The target is the Ig-like V-type domain of rat alpha-1B-glycoprotein.

Target sequence (residues written without a prefix): EPLPPPSAHADPVSWITPGGLPVYIMCRVAMRGVTYLLRKEGVDGTQKPDVQHKGTAGFLIYKPGNYSCSYLTHAGGKPSEPSAIVTIKMSAT

Starting antibody Fv (heavy chain H:, light chain L:, each numbered sequentially): VH: QVQLVQSGAEVKKPGSSVKVSCKASGGFSSFDFLHWVRQAPGQGLEYLGYITPVYGDTNYNEKFKGRVTITADKSTSTAYMELSSLRSEDTAVYYCAREDNYFGFDGLLYWGQGTMVTVSS VL: DVVMTQSPLSLPVTLGQPASISCRSSQSLELLPGYSLLYWFQQRPGQSPRRLIYKVSNRASGVPDRFSGSGSGTDFTLKISRVEAEDVGVYYCMQDTYDPDTFGQGTKLEIK

Predicted structure:
């Protein structure tokens, strides 16, 4: 059976303010033992989580862009389908 | 409108077991955590553990390890908490609570009505 | 286990006046910078608990804006700007950063 996509959202907000609070993308599926991966549109490679707690992974976001996450199980193989796109914007103030 | 409906009150003898059910209207999703919490009469809240109903992963408070078993039946949308080797201090209202982790870290969003379990000789 | 200490344990308040409840944890609840997994619940007489505040300061859906949460690290506060009769009940803080989840002892809010 195909692995369901994780859900993803920006937290606390979907925009970065210079000098403001850190912005995270939170990615989750109610499944233990997965490796979450975050991908930014137009960028090769993936980012690893800064934290993983109770099936949720948090990724610190420094740059605006379109992001999605997926996960791998310990069995390996193909990653899950990606989450819906999370758009992070840059705010002036 | 109640989303979590628990089984009725029970009176049990010391040394026996109790199994409380919790039916989730609308079923379980892959984002659900189902938690169990108890409250002794006139006392505060005490956490027992959780299950992820779709995946079957459990986590138990060490205080109750070996006596508590949490299960779920996805086909009936019902979770169960079983507590064995009952003692009088296990007399409490037992709550199930649903965490919809779709938005992350939202904690114990919906609570069942509670099930009174009385342990007396 | 992380110990959650509430004060006061009993809080008589005159209708329309503010109320403040303190919650202290034995360890920092910060999971990530700016993220502490600290929650507030209200239990009205004869009812199941309900979520008031999640992640320190976020009001749950349907919770009036007279409720607010604040704090960081080990010190957290729930405030009610103007107490109403429907606010009678017991208030609990809870932490989710460490296993197991642990609750404060509860603060019983009563109208005097």

All structures and binding changes here are predictions from a computational model, not measurements.

Mutant 1 changes H:aspartate 32 to phenylalanine, H:aspartate 57 to isoleucine, H:tyrosine 102 to glutamine and L:tyrosine 35 to lysine. Predicted binding is greatly reduced. In the starting design, H:Asp57, H:Tyr102 and L:Tyr35 hydrogen-bond to the target's Arg32, Ser7 and Asp11, respectively. The mutant cannot be placed reliably on the target, so the cause stays open.

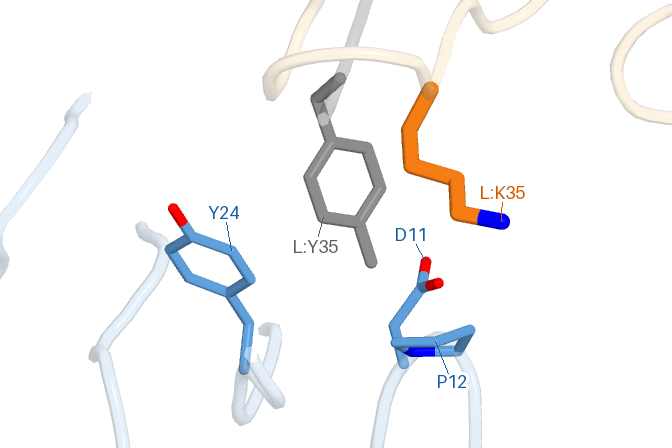
L:tyrosine 35 to lysine, with the old side chain gray, the new one orange, and target Asp11, Pro12 and Tyr24 blue. Here and below, any dashes link polar atoms that lie close in one sampled model; the text counts only contacts that most of the models share.

Mutant 2 changes H:phenylalanine 31 to tyrosine, H:tyrosine 55 to phenylalanine and H:tyrosine 102 to glutamate. It scores above the start and becomes the best design so far. H:Tyr31 adds hydrogen bonds to the Pro5 backbone and, through its own backbone, to Arg28, and rests against Pro6 and Ser7. H:Phe55 keeps the nonpolar Val29–Met31 stretch and also reaches Pro4. H:Glu102 loses packing on Ser7 but retains its backbone bond there, while H:Glu99 gains a salt bridge to Arg28. A closer fit around the prolines plausibly helps, though no substitution is isolated.

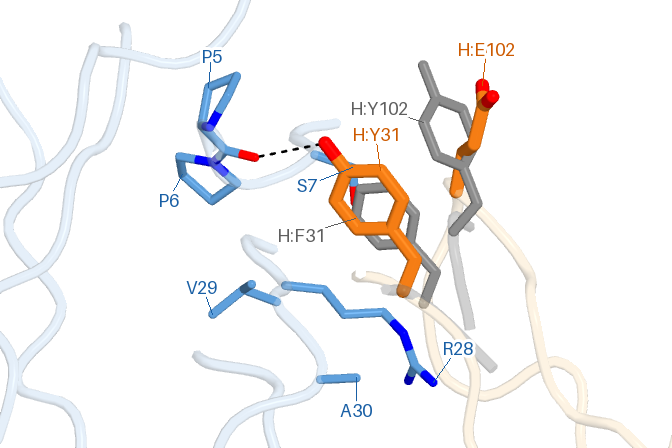
H:phenylalanine 31 to tyrosine and H:tyrosine 102 to glutamate, with target Pro5, Ser7 and Arg28.

Mutant 3 takes L:tyrosine 35 to aspartate, L:aspartate 96 to glutamate and L:threonine 97 to serine. The set is computed to be unfavorable. L:Asp35 loses the tyrosine's contacts with Asp11 and Met26, and its charge may be repelled by Asp11. L:Glu96 keeps the Lys54 salt bridge but loses backbone bonds to His53 and Lys54, of which L:Ser97 replaces only the first.

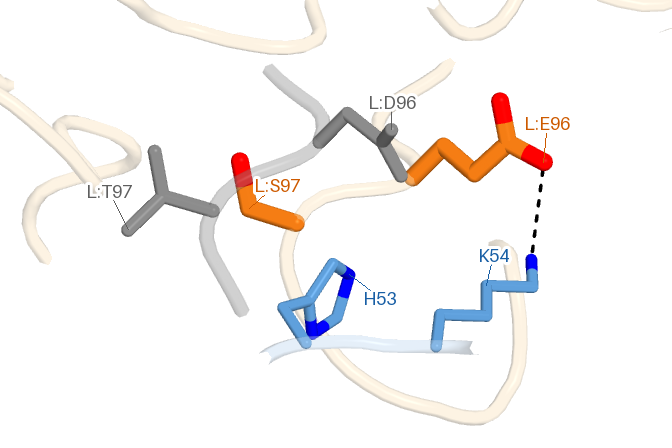
L:aspartate 96 to glutamate and L:threonine 97 to serine, with target His53 and Lys54.

Mutant 4 changes H:tyrosine 31 to valine, L:leucine 31 to glutamine and L:proline 33 to leucine. It scores far below the best design so far. The short H:Val31 keeps the backbone bond to Arg28 but no longer reaches Pro5, Pro6 or Ser7. L:Gln31 gives up the leucine's packing against Val51 and His53, and L:Leu33 trades a hydrogen bond to Tyr24 for packing. Losses on both chains probably add up.

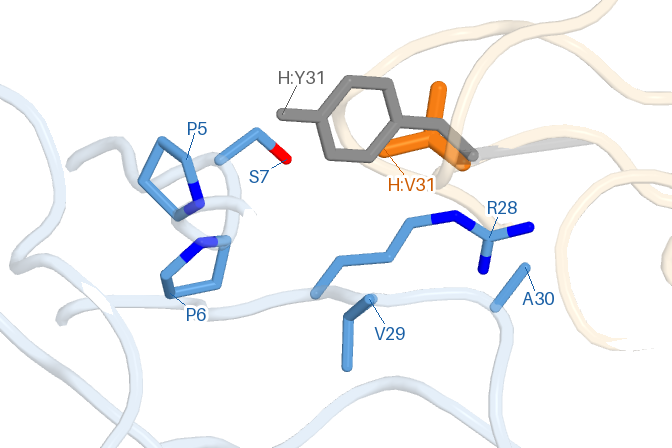
H:tyrosine 31 to valine, with target Pro5, Pro6, Ser7 and Arg28.

Mutant 5 converts H:asparagine 101 to histidine and L:leucine 37 to histidine. Predicted binding is reduced. The old residues only graze the target, and neither histidine holds a contact. The cost may be indirect: H:Phe105 comes away from His53, and L:Asp96 loses its packing and salt bridge with Lys54.

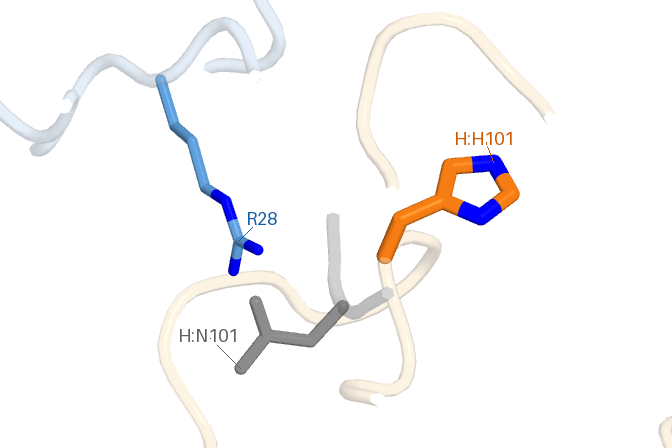
H:asparagine 101 to histidine, with target Arg28.

Mutant 6 changes H:serine 30 to tyrosine, H:phenylalanine 55 to leucine and L:leucine 32 to asparagine. This combination is computed to be unfavorable. H:Tyr30 still touches Pro4 but loses the backbone-to-backbone hydrogen bond with target Ala30, and the smaller H:Leu55 no longer covers Pro4 or Val29. L:Asn32 gains a hydrogen bond to Tyr24 as L:Pro33 loses one, which probably offers little compensation.

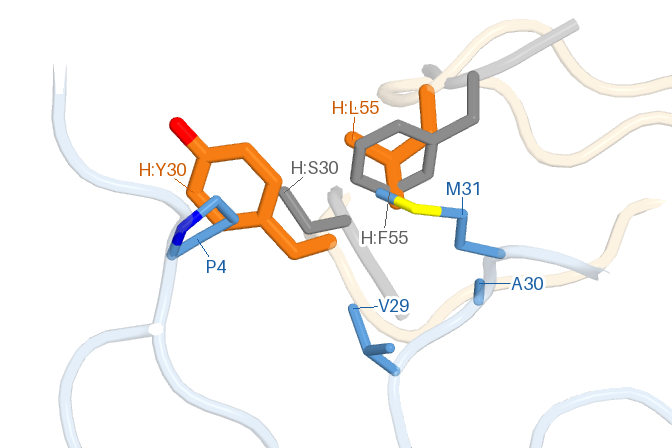
H:phenylalanine 55 to leucine and H:serine 30 to tyrosine, with target Pro4, Val29, Ala30 and Met31.

Mutant 7 takes H:tyrosine 31 to threonine, H:aspartate 57 to glycine, H:asparagine 101 to serine and L:leucine 31 to tryptophan. Predicted binding is sharply reduced. Like valine, H:Thr31 loses the Pro5–Ser7 contacts. H:Gly57 lets go of Arg32, while H:Ser101 remains marginal. The large L:Trp31 adds packing on Met26 and Gln52, apparently too little to offset the losses.

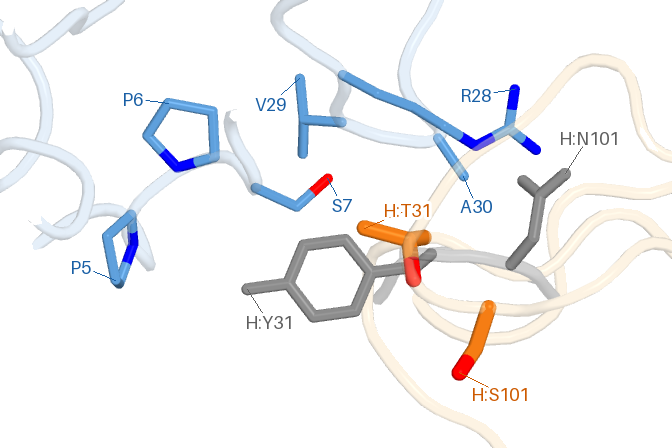
H:tyrosine 31 to threonine and H:asparagine 101 to serine, with target Pro5, Ser7 and Arg28.

Mutant 8 changes H:tyrosine 31 to phenylalanine, H:phenylalanine 33 to tyrosine, H:asparagine 101 to glycine and H:phenylalanine 105 to serine. It scores below the best design so far. H:Phe31 still lies against Pro6 and Ser7 but has no hydroxyl to offer the Pro5 backbone. H:Tyr33 loses Lys54, H:Gly101 only brushes Ser7, and H:Ser105 gives up Met26, His53 and Thr56. These effects cannot be separated.

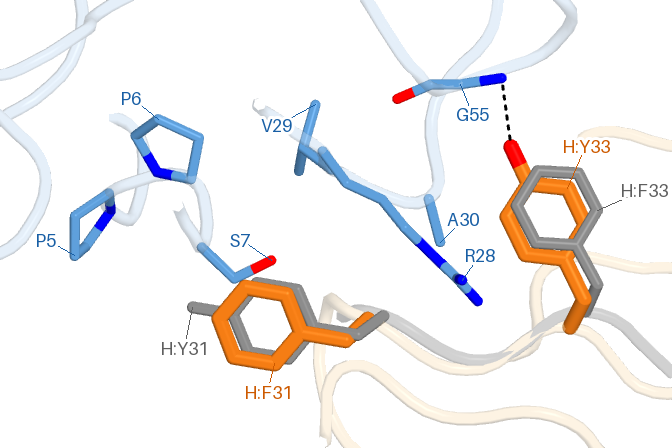
H:tyrosine 31 to phenylalanine and H:phenylalanine 33 to tyrosine, with target Pro5, Ser7, Arg28 and Ala30.

Mutant 9 converts H:serine 30 to methionine, L:lysine 55 to threonine and L:threonine 97 to glutamine. Together they reduce predicted binding. H:Met30 adds contact with Val29, but neighboring H:Tyr31 loses Pro5 and Pro6, suggesting that its ring shifts. The neutral L:Thr55 forfeits the salt bridge to Asp11, and L:Gln97 stays peripheral.

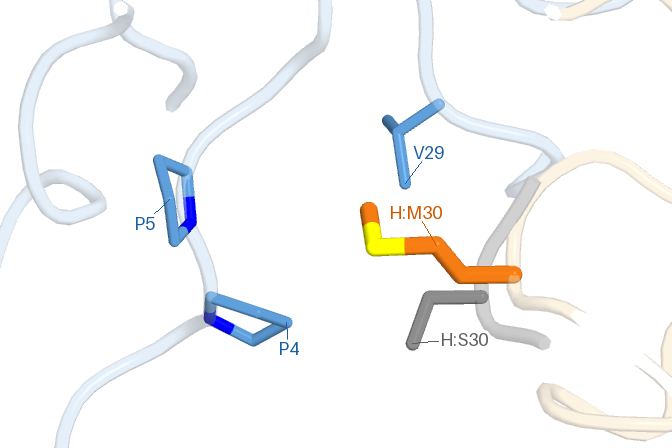
H:serine 30 to methionine, with target Pro4, Pro5 and Val29.

Mutant 10 changes H:serine 30 to alanine, H:aspartate 57 to glutamine, H:aspartate 106 to proline and L:threonine 97 to lysine. Predicted binding is improved over mutant 2, and all four substitutions carry forward. H:Ala30 preserves the serine's contacts, so those need no hydroxyl. The longer H:Gln57 keeps both interactions with Arg32 and adds packing on Met31. H:Pro106 makes no lasting contact and L:Lys97 only skims His53, so any contribution may come through loop shape or charge. L:Leu37 now settles against His53.

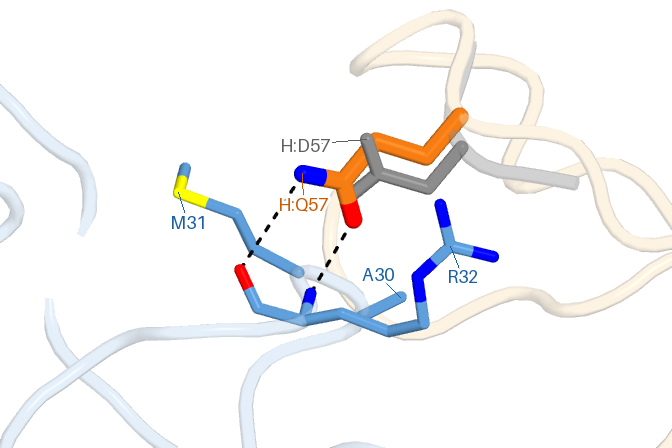
H:aspartate 57 to glutamine, with target Ala30, Met31 and Arg32.

Mutant 11 takes H:asparagine 101 to glutamine and H:phenylalanine 103 to tyrosine. Predicted binding is essentially unchanged, and neither is kept. In the best design so far, H:Asn101 hydrogen-bonds to and rests on Arg28, contacts that H:Gln101 loses at little apparent cost. Either ring at H:103 only grazes His9.

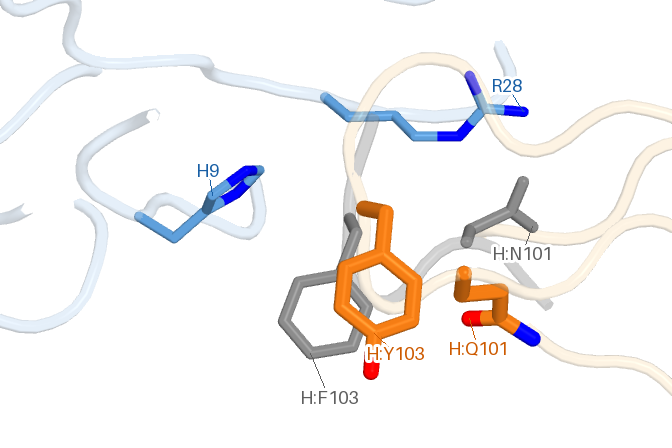
H:asparagine 101 to glutamine and H:phenylalanine 103 to tyrosine, with target His9 and Arg28.

Mutant 12 changes H:asparagine 101 to tyrosine and L:tyrosine 35 to isoleucine. It scores about level with the best design so far, which stays in place. H:Tyr101 loses the hydrogen bond to Arg28, and L:Ile35 loses those to Asp11 while still touching Tyr24. These polar contacts appear dispensable here, perhaps because water can satisfy the same groups.

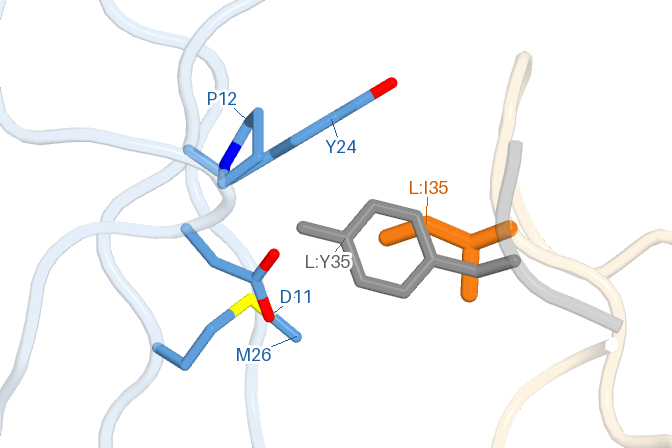
L:tyrosine 35 to isoleucine, with target Asp11, Tyr24 and Met26.

Mutant 13 converts H:alanine 30 to phenylalanine, H:tyrosine 31 to phenylalanine and H:glutamate 102 to aspartate. The result is computed to be unfavorable. H:Phe30 adds packing on Val29 and H:Phe31 on Arg28, while H:Asp102 remains at the fringe near His9. The one evident loss is the bond to the Pro5 backbone, which again suggests that the tyrosine hydroxyl matters.

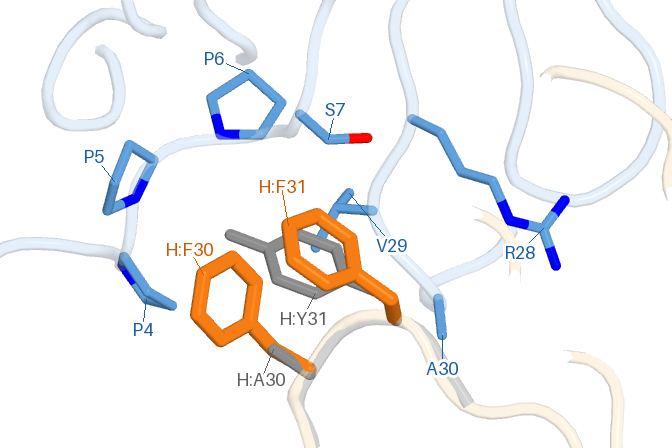
H:tyrosine 31 to phenylalanine and H:alanine 30 to phenylalanine, with target Pro4, Pro5, Arg28 and Val29.

Mutant 14 changes H:alanine 30 to glycine, H:aspartate 32 to glutamine, H:glutamine 57 to aspartate and H:phenylalanine 105 to serine. It scores below the best design so far. H:Gly30 keeps its backbone bond but loses Pro4, H:Asp57 loses Met31, and H:Ser105 again leaves Met26, His53 and Thr56. H:Gln32 stays marginal. The combined loss of packing is a plausible cause.

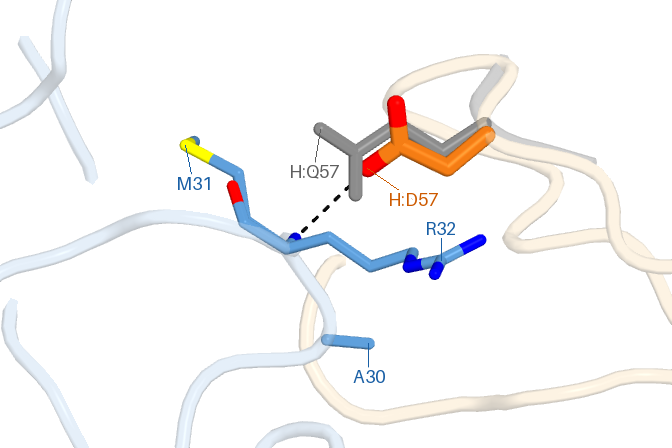
H:glutamine 57 to aspartate, with target Ala30, Met31 and Arg32.

Mutant 15 takes H:phenylalanine 105 to glutamate and L:leucine 32 to arginine. Predicted binding is improved, and both are kept. The long L:Arg32 side chain preserves the leucine's packing on Tyr24 and Val51, while its charged tip adds a salt bridge to Asp11. H:Glu105 has no stable contact, so the ring is not essential in this setting, and its loss alone may not explain mutants 8 and 14. H:Asn101 and H:Glu102 gain backbone bonds to Arg28, as L:Lys97 does to His53. The gains seem to outweigh the lost salt bridges from H:Glu99 to Arg28 and L:Asp101 to Lys54.

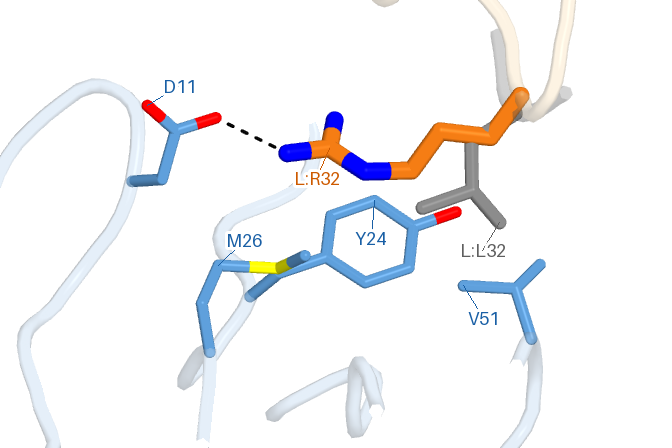
L:leucine 32 to arginine, with target Asp11, Tyr24, Met26 and Val51.

Mutant 15 is the best design overall, with a confidently modelled interface and predicted binding far above the start. It carries the substitutions of mutants 2, 10 and 15: H:Ala30, H:Tyr31, H:Phe55, H:Gln57, H:Glu102, H:Glu105, H:Pro106, L:Arg32 and L:Lys97.

Final sequence: VH: QVQLVQSGAEVKKPGSSVKVSCKASGGFSAYDFLHWVRQAPGQGLEYLGYITPVFGQTNYNEKFKGRVTITADKSTSTAYMELSSLRSEDTAVYYCAREDNEFGEPGLLYWGQGTMVTVSS VL: DVVMTQSPLSLPVTLGQPASISCRSSQSLELRPGYSLLYWFQQRPGQSPRRLIYKVSNRASGVPDRFSGSGSGTDFTLKISRVEAEDVGVYYCMQDKYDPDTFGQGTKLEIK

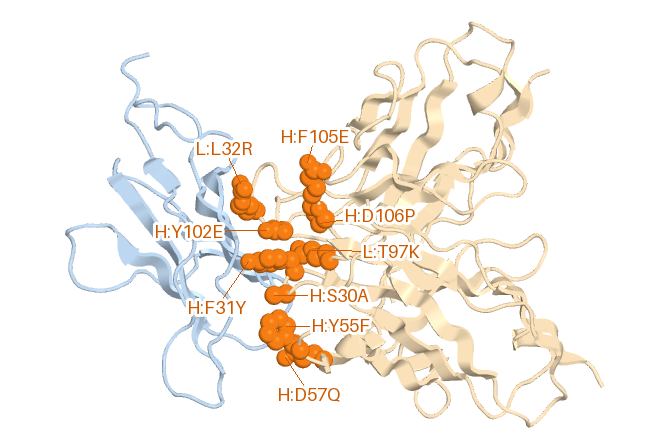
The final complex, with the target pale blue, the binder pale orange and side chains that differ from the start as orange spheres.

Every mutant combines substitutions, so preferences at single positions are inferences. The predictions favor a heavy chain that covers the target's Pro4–Ser7 and Val29–Arg32 stretches and hydrogen-bonds to their backbone. That means tyrosine at H:31 for both ring and hydroxyl, phenylalanine at H:55 for the nonpolar patch, glutamine at H:57 to span Met31 and Arg32, and alanine at H:30 to touch Pro4 while pairing with target Ala30. On the light chain they favor leucine at L:31 against Val51 and His53, plus complementary charges: arginine at L:32 for Asp11 and aspartate at L:96 for Lys54.

H:101, H:103, H:105 and L:35 accept some replacements. The predictions argue against replacing H:Tyr31, enlarging H:30, shrinking H:55 or H:57, or putting a charge at L:35, since every mutant that does so has reduced predicted binding.